The starting design was a helical minibinder of 78 residues, set against 3-dehydroquinate dehydratase from Acholeplasmataceae mainly through its second and fifth helices. All structures and binding effects here were computed, and none was measured.

Target sequence: MKALIINGPNLNMLGKRNQTHYGSLTLSELNELIKKTYPSIDFEFVQSNSESVLIDLLQTNDNYDFMLMNPGAFAHYSIALRDAFEIVTKPKGICHLSDIRLREEFRHIDLFEALADVYVKGLKEQSYLQAIEMLTKKI

Starting binder: HLSAEEMKAELSKMSEEQLEILVKIAIHIMGYLSGNYEAIEKEYEESGSKIDFIVEYLQRLDDPAEQLAFIEQLKENY

On binder helix 2, Ile25 and Ile29 lay against the target's Gln126 and Leu129, while Tyr32 reached a patch around target Leu25 and Leu33. Helix 5 ran across the target's surface from Lys124 to Met134. Salt bridges joined binder Glu17, Lys24 and Glu66 to target Lys137, Glu133 and Lys124, respectively. Each candidate carried one or two swaps in the binder and was compared with the incumbent, the best design up to that point.

## Candidate 1: E66Q

Glu66, on helix 5, leaned against target Lys124 and formed a salt bridge with it. Swapping it for glutamine was predicted to weaken binding greatly. Gln66 hydrogen-bonded to the backbone of target Leu123 instead, apparently a poor substitute for the charge pair.

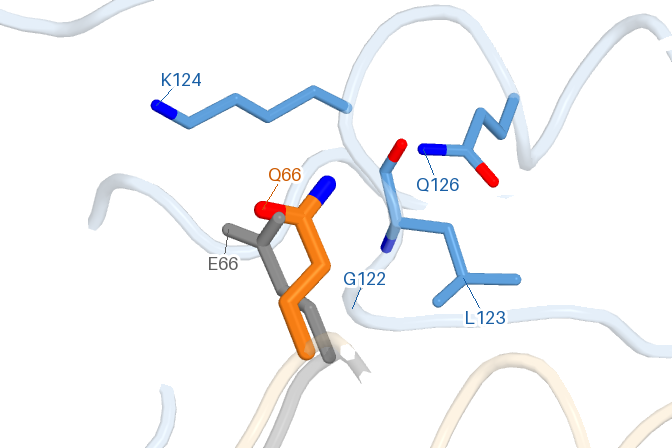
E66Q, with the old side chain in gray, the new one in orange, and target residues including Leu123 and Lys124 in blue. Dashes in these pictures mark polar contacts in a single prediction; the text goes by what most predictions agree on, which may be fewer bonds.

## Candidate 2: Q73D and L74W

On helix 5, Gln73 touched target Val120 and hydrogen-bonded to the backbone of Lys121, while binder Leu74 met target Met134. The predicted effect of the pair was strongly negative. The binder could not be placed reliably, so neither the new charge nor the added bulk could be singled out.

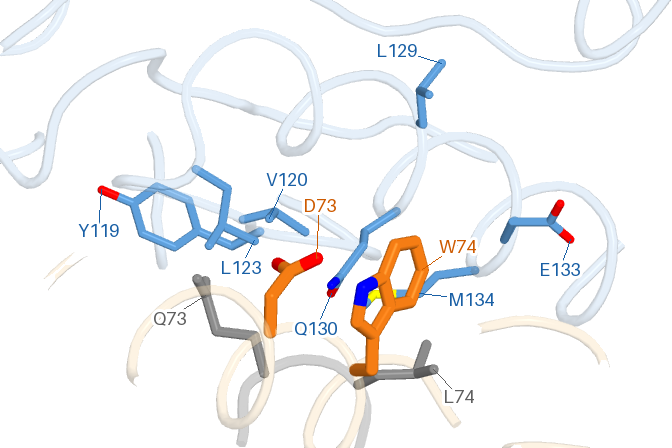
Q73D and L74W laid onto the earlier design's pose, near target Val120 and Met134.

## Candidate 3: I29R

Ile29 of helix 2 rested on target Gln126 and Leu129. With arginine there, the candidate was predicted to bind far worse. No dependable arrangement emerged, perhaps because a long, charged side chain was hard to accommodate against the target's leucine.

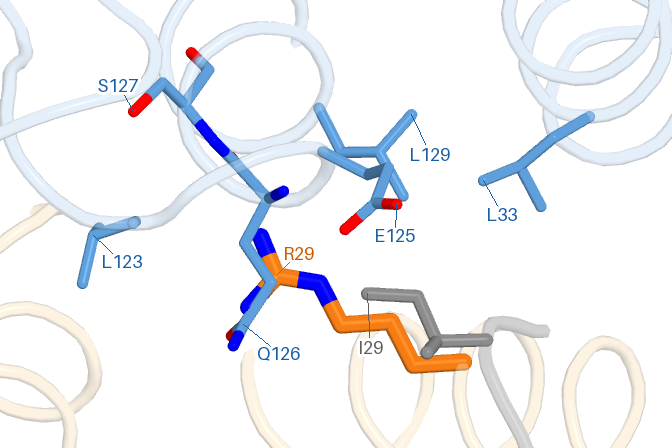
I29R superimposed on the earlier design's pose, with target Glu125, Gln126 and Leu129.

## Candidate 4: F70Y

Phe70, on helix 5, contacted target Gln126 and made a backbone hydrogen bond to target Gln130. The tyrosine version was inferior by the score. Both interactions survived, so the contacts did not explain the loss, though partly burying a hydroxyl may have carried a cost.

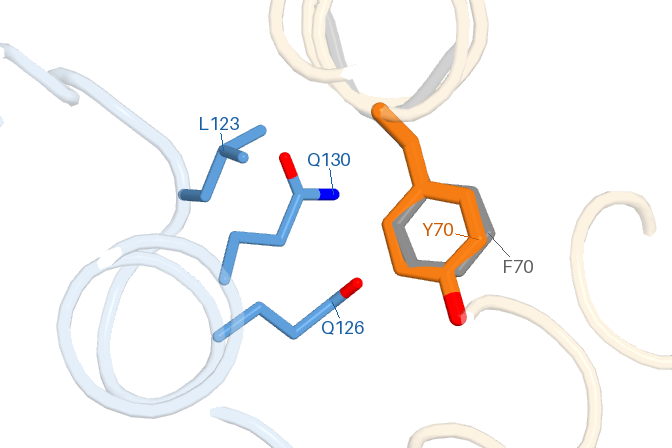
F70Y beside target Leu123, Gln126 and Gln130.

## Candidate 5: Y32F

Tyr32 of helix 2 sat among the target's Leu25, Glu29, Glu32 and Leu33, hydrogen-bonding to Glu32. Removing its hydroxyl was predicted to strengthen binding, and this candidate became the incumbent.

Phe32 gave up the hydrogen bond, kept those neighbors and added target Lys36, while binder Ile29 picked up target Glu125. The leucines and the carbon stems of the charged residues probably suited a nonpolar group, and the old hydrogen bond may not have repaid the cost of taking its partners out of water.

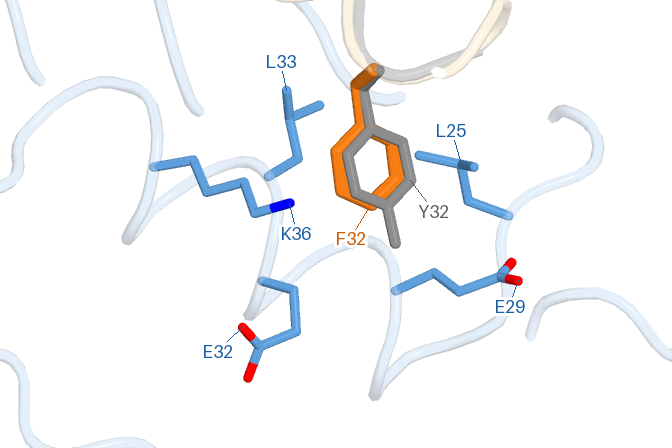
Y32F among target Leu25, Glu29, Glu32, Leu33 and Lys36.

## Candidate 6: Y57L

Tyr57 reached from helix 4 to touch target Gln126 and hydrogen-bond with it. Leucine was predicted to be very damaging. It made no lasting contact, and binder Ile29, Glu66 and Ala69 lost packing against target Glu125, Lys124 and Leu123, respectively. The tyrosine's reach and polar tip may have steadied that whole region.

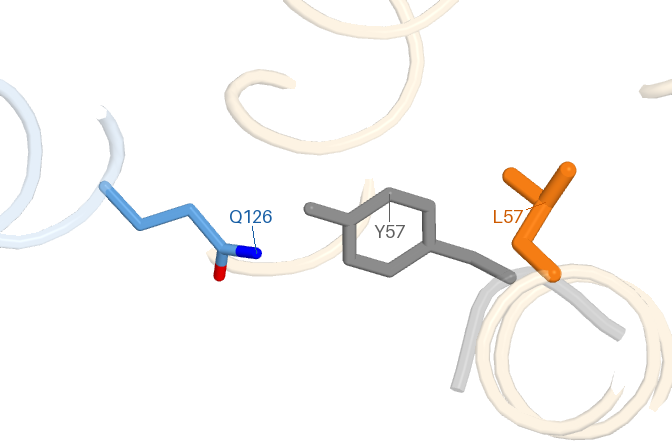
Y57L next to target Gln126.

## Candidate 7: A65S and F70I

Both swaps fell on helix 5, where Ala65 only grazed target Leu102 and Phe70 met target Gln126 and Gln130. Together they were predicted to be advantageous, and both were carried forward with Phe32.

Ser65 had no persistent partner. Ile70 kept the old interactions and reached target Leu123, which binder Ala69 no longer touched. Binder Leu74 shifted from target Met134 to Gln130, and binder Leu33 met target Leu25. A compact, branched residue at 70 may have let the helix settle better, although this candidate did not separate the two swaps.

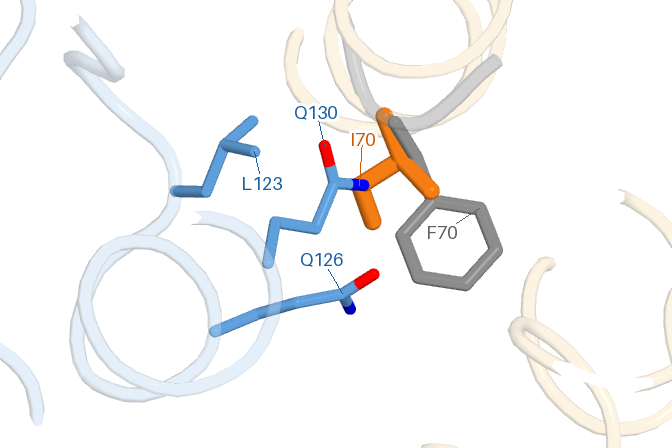
F70I with target Leu123, Gln126 and Gln130.

## Candidate 8: Q73F

Gln73 still lay against target Val120, bonded to the backbone of Lys121. Phenylalanine was predicted to weaken binding. The ring touched target Val120, Leu123, Gln130 and Met134, but the hydrogen bond was gone, and binder Ile70 lost its hold on target Leu123 and Gln130. The wider coverage seemingly came at the expense of better-placed interactions.

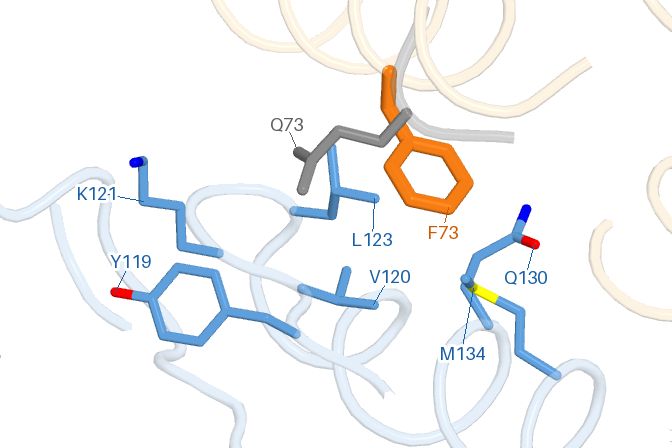
Q73F near target Val120, Lys121, Leu123, Gln130 and Met134.

## Candidate 9: F32K and I70F

Phe32 occupied the target's Leu25 and Leu33 patch, and Ile70 lay against target Leu123 and Gln126. Introducing lysine at the first site and restoring phenylalanine at the second gave a candidate far inferior by the score. Its placement was uncertain. A charge among leucines and near target Lys36 was a plausible liability, but either swap could have contributed.

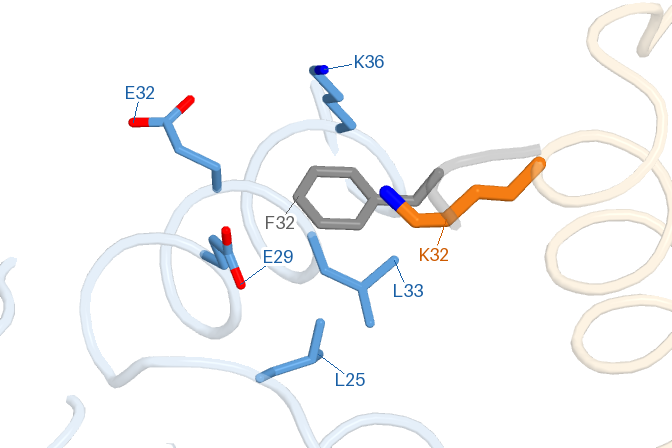
F32K with target Leu25, Glu32, Leu33 and Lys36.

## Candidate 10: I25V

Ile25, on helix 2, spanned target Gln126, Leu129 and Gln130. Trimming it by one carbon had a strongly negative predicted effect. Val25 kept Gln126 and Leu129 but fell short of Gln130, suggesting that the full isoleucine was needed to fill this space.

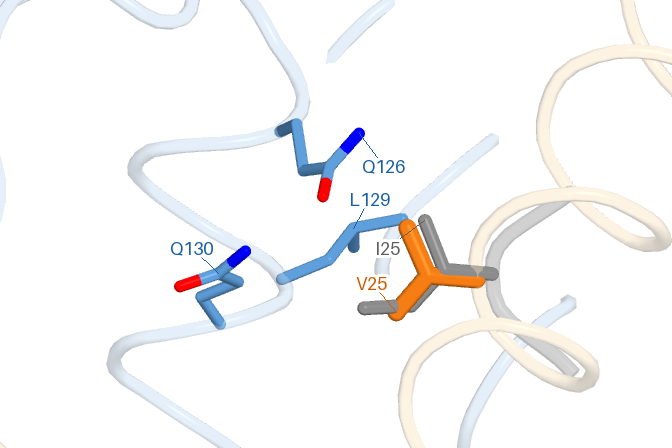
I25V against target Gln126, Leu129 and Gln130.

## Candidate 11: E66Y and Q73K

Glu66 supplied a salt bridge to target Lys124, and Gln73 a hydrogen bond to the backbone of target Lys121. The double swap was predicted to bind much worse. Tyr66 touched target Gly122 and Lys124 and bonded to the backbone of Thr20, while binder Lys73 lay along target Val120 and Leu123. Both original polar links had vanished, and the new contacts apparently could not compensate.

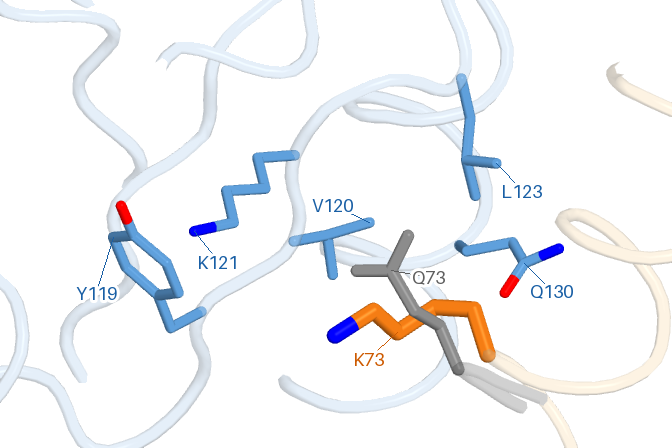
Q73K near target Val120, Lys121 and Leu123.

## Candidate 12: I29F

In the incumbent, Ile29 contacted target Glu125, Gln126 and Leu129. Phenylalanine was predicted to be highly damaging. The ring traded Leu129 for target Leu33, and binder Ile70 came away from target Gln126. The extra bulk probably disturbed the seating of both main helices.

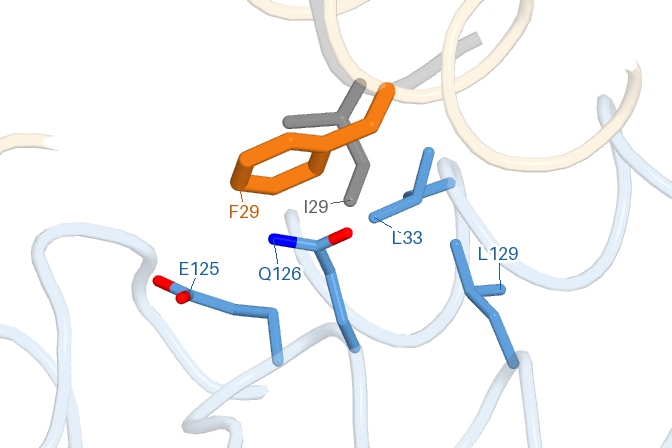
I29F among target Leu33, Glu125, Gln126 and Leu129.

## Candidate 13: H28A

His28 of helix 2 rested against target Thr37. Alanine was predicted to be tolerated, with no clear gain, so the incumbent stayed. Ala28 still reached Thr37, which suggested that the imidazole ring added little.

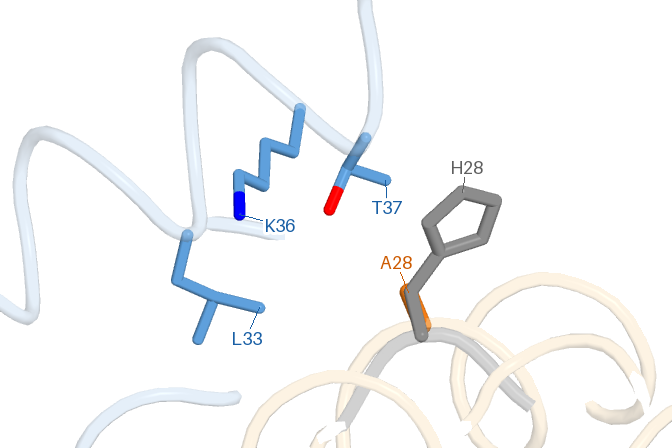
H28A beside target Leu33, Lys36 and Thr37.

## Candidate 14: H28A and I70F

This candidate changed His28, next to target Thr37, along with Ile70, next to target Leu123 and Gln126. It was predicted to bind far worse. Ala28 kept its contact, but Phe70 missed Leu123, and binder Leu74 slid back from target Gln130 to Met134. Since H28A alone had been neutral, the result pointed to I70F and supported a better fit for isoleucine.

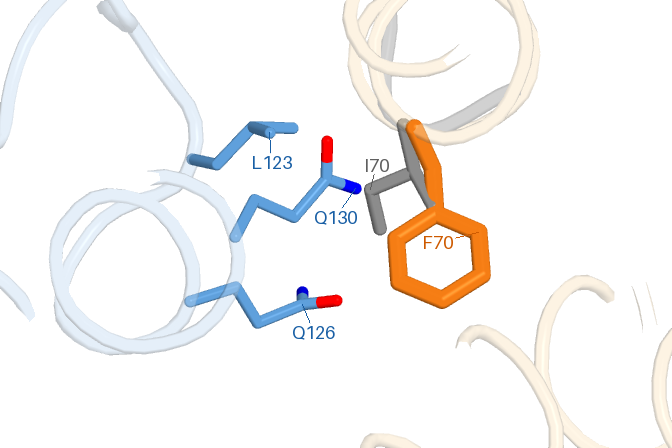
I70F with target Leu123, Gln126 and Gln130.

## Candidate 15: F32V

Phe32 covered target Leu25, Glu29, Glu32, Leu33 and Lys36. Valine came out about level by the score and was not adopted. Of those partners it kept only the leucines, implying that nonpolar contact with them mattered more than an aromatic ring.

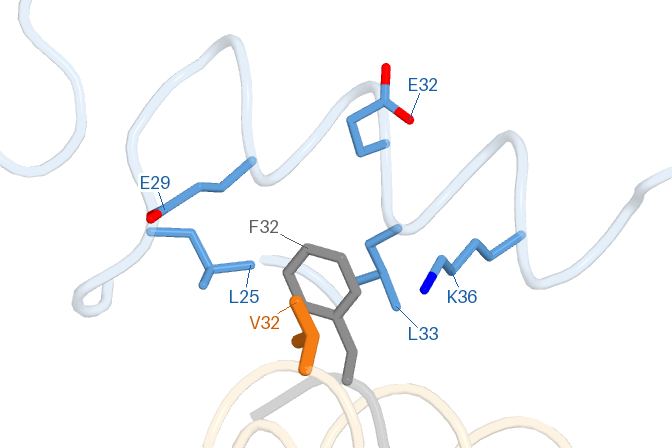
F32V with target Leu25, Glu29, Glu32, Leu33 and Lys36.

## Candidate 16: F32I and Y37E

Phe32 sat on the leucine patch, and both it and Tyr37 of binder helix 3 touched target Lys36. The two swaps were predicted to weaken binding severely. There was no trustworthy complex to interpret. Valine's acceptability at 32 cast some suspicion on Y37E, but that swap was never tried alone.

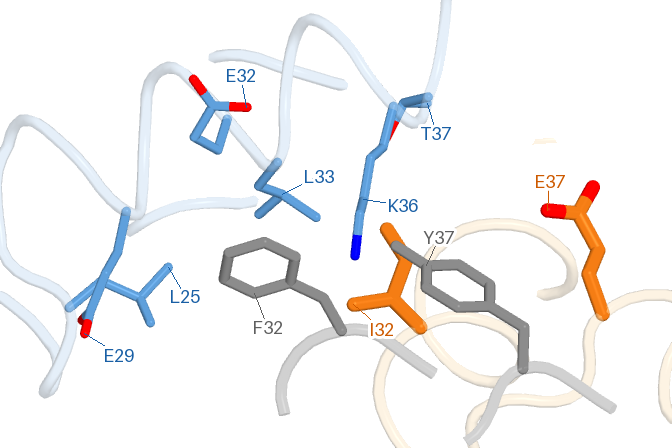
F32I and Y37E near target Leu25, Glu32, Leu33 and Lys36.

## Candidate 17: I70M and Y78Q

Ile70 met target Leu123 and Gln126, while the binder's terminal Tyr78 lay across target Glu133, Met134 and Lys137. The predicted effect was negative. Met70 lost Leu123, and Gln78 found no stable partner. Either loss of packing could have been responsible.

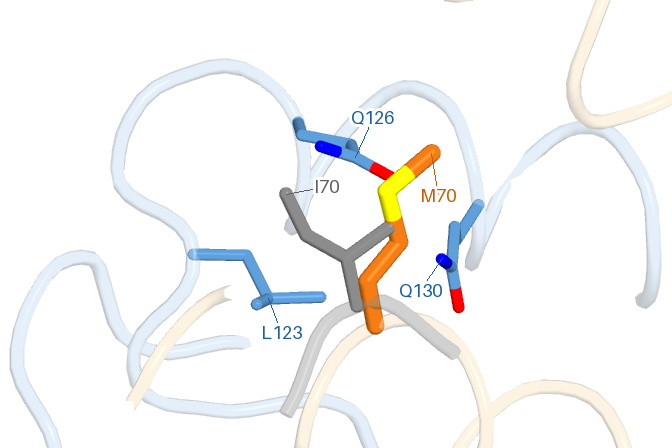
I70M beside target Leu123, Gln126 and Gln130.

## Candidate 18: N77W

Asn77, at the end of helix 5, touched target Met134. Tryptophan made the design far inferior by the score. It reached only that same methionine, while binder Gln73 lost its bond to the backbone of target Lys121 and met target Leu123 and Gln130. The large ring may have displaced a useful neighbor.

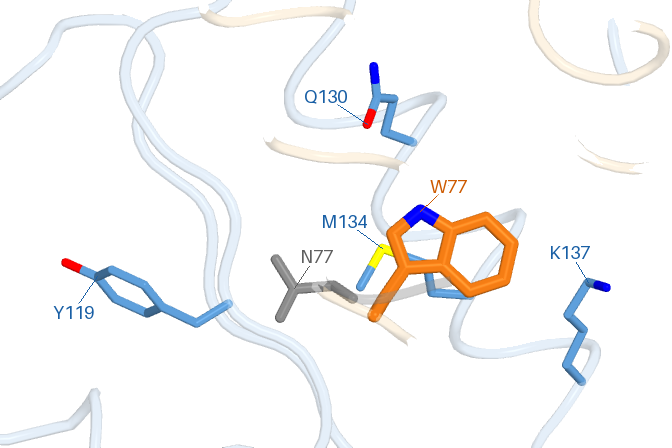
N77W near target Tyr119, Gln130, Met134 and Lys137.

## The final design and what the target favored

The best design was candidate 7, carrying Y32F, A65S and F70I. It was predicted to bind far better than the start, with a confidently modelled interface.

Final binder: HLSAEEMKAELSKMSEEQLEILVKIAIHIMGFLSGNYEAIEKEYEESGSKIDFIVEYLQRLDDPSEQLAIIEQLKENY

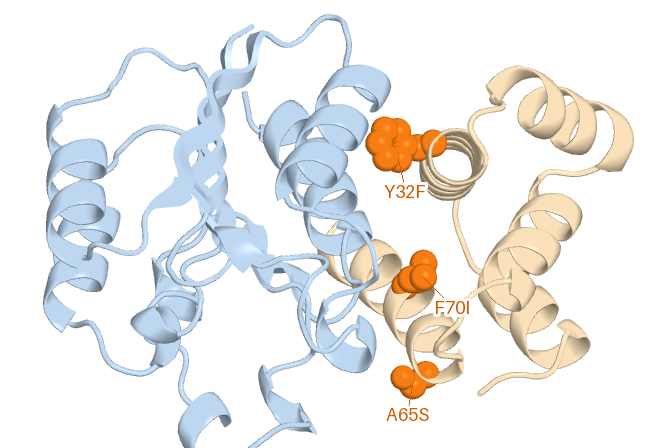
The final complex, with the target in pale blue, the binder in pale orange, and the side chains changed by Y32F, A65S and F70I as orange spheres.

The predictions favored closely fitted aliphatic side chains against the target's Leu123, Gln126, Leu129 and Gln130, with isoleucine the best residue tried at binder positions 25, 29 and 70. At position 32 they favored a nonpolar group over target Leu25 and Leu33, with phenylalanine and valine about equal. Around this core they favored keeping the polar links from binder Tyr57 to target Gln126, from Glu66 to target Lys124, and from Gln73 to the backbone of target Lys121. The ring of binder His28 appeared dispensable, whereas the roles of Tyr37, Ser65 and Tyr78 were never isolated.

The predictions argued against shortening position 25, putting arginine or phenylalanine at 29, removing the charge at 66, or placing aromatic rings at 70, 73 or 77. Extra contact from a bigger side chain was generally not favored when it cost a neighboring residue its fit.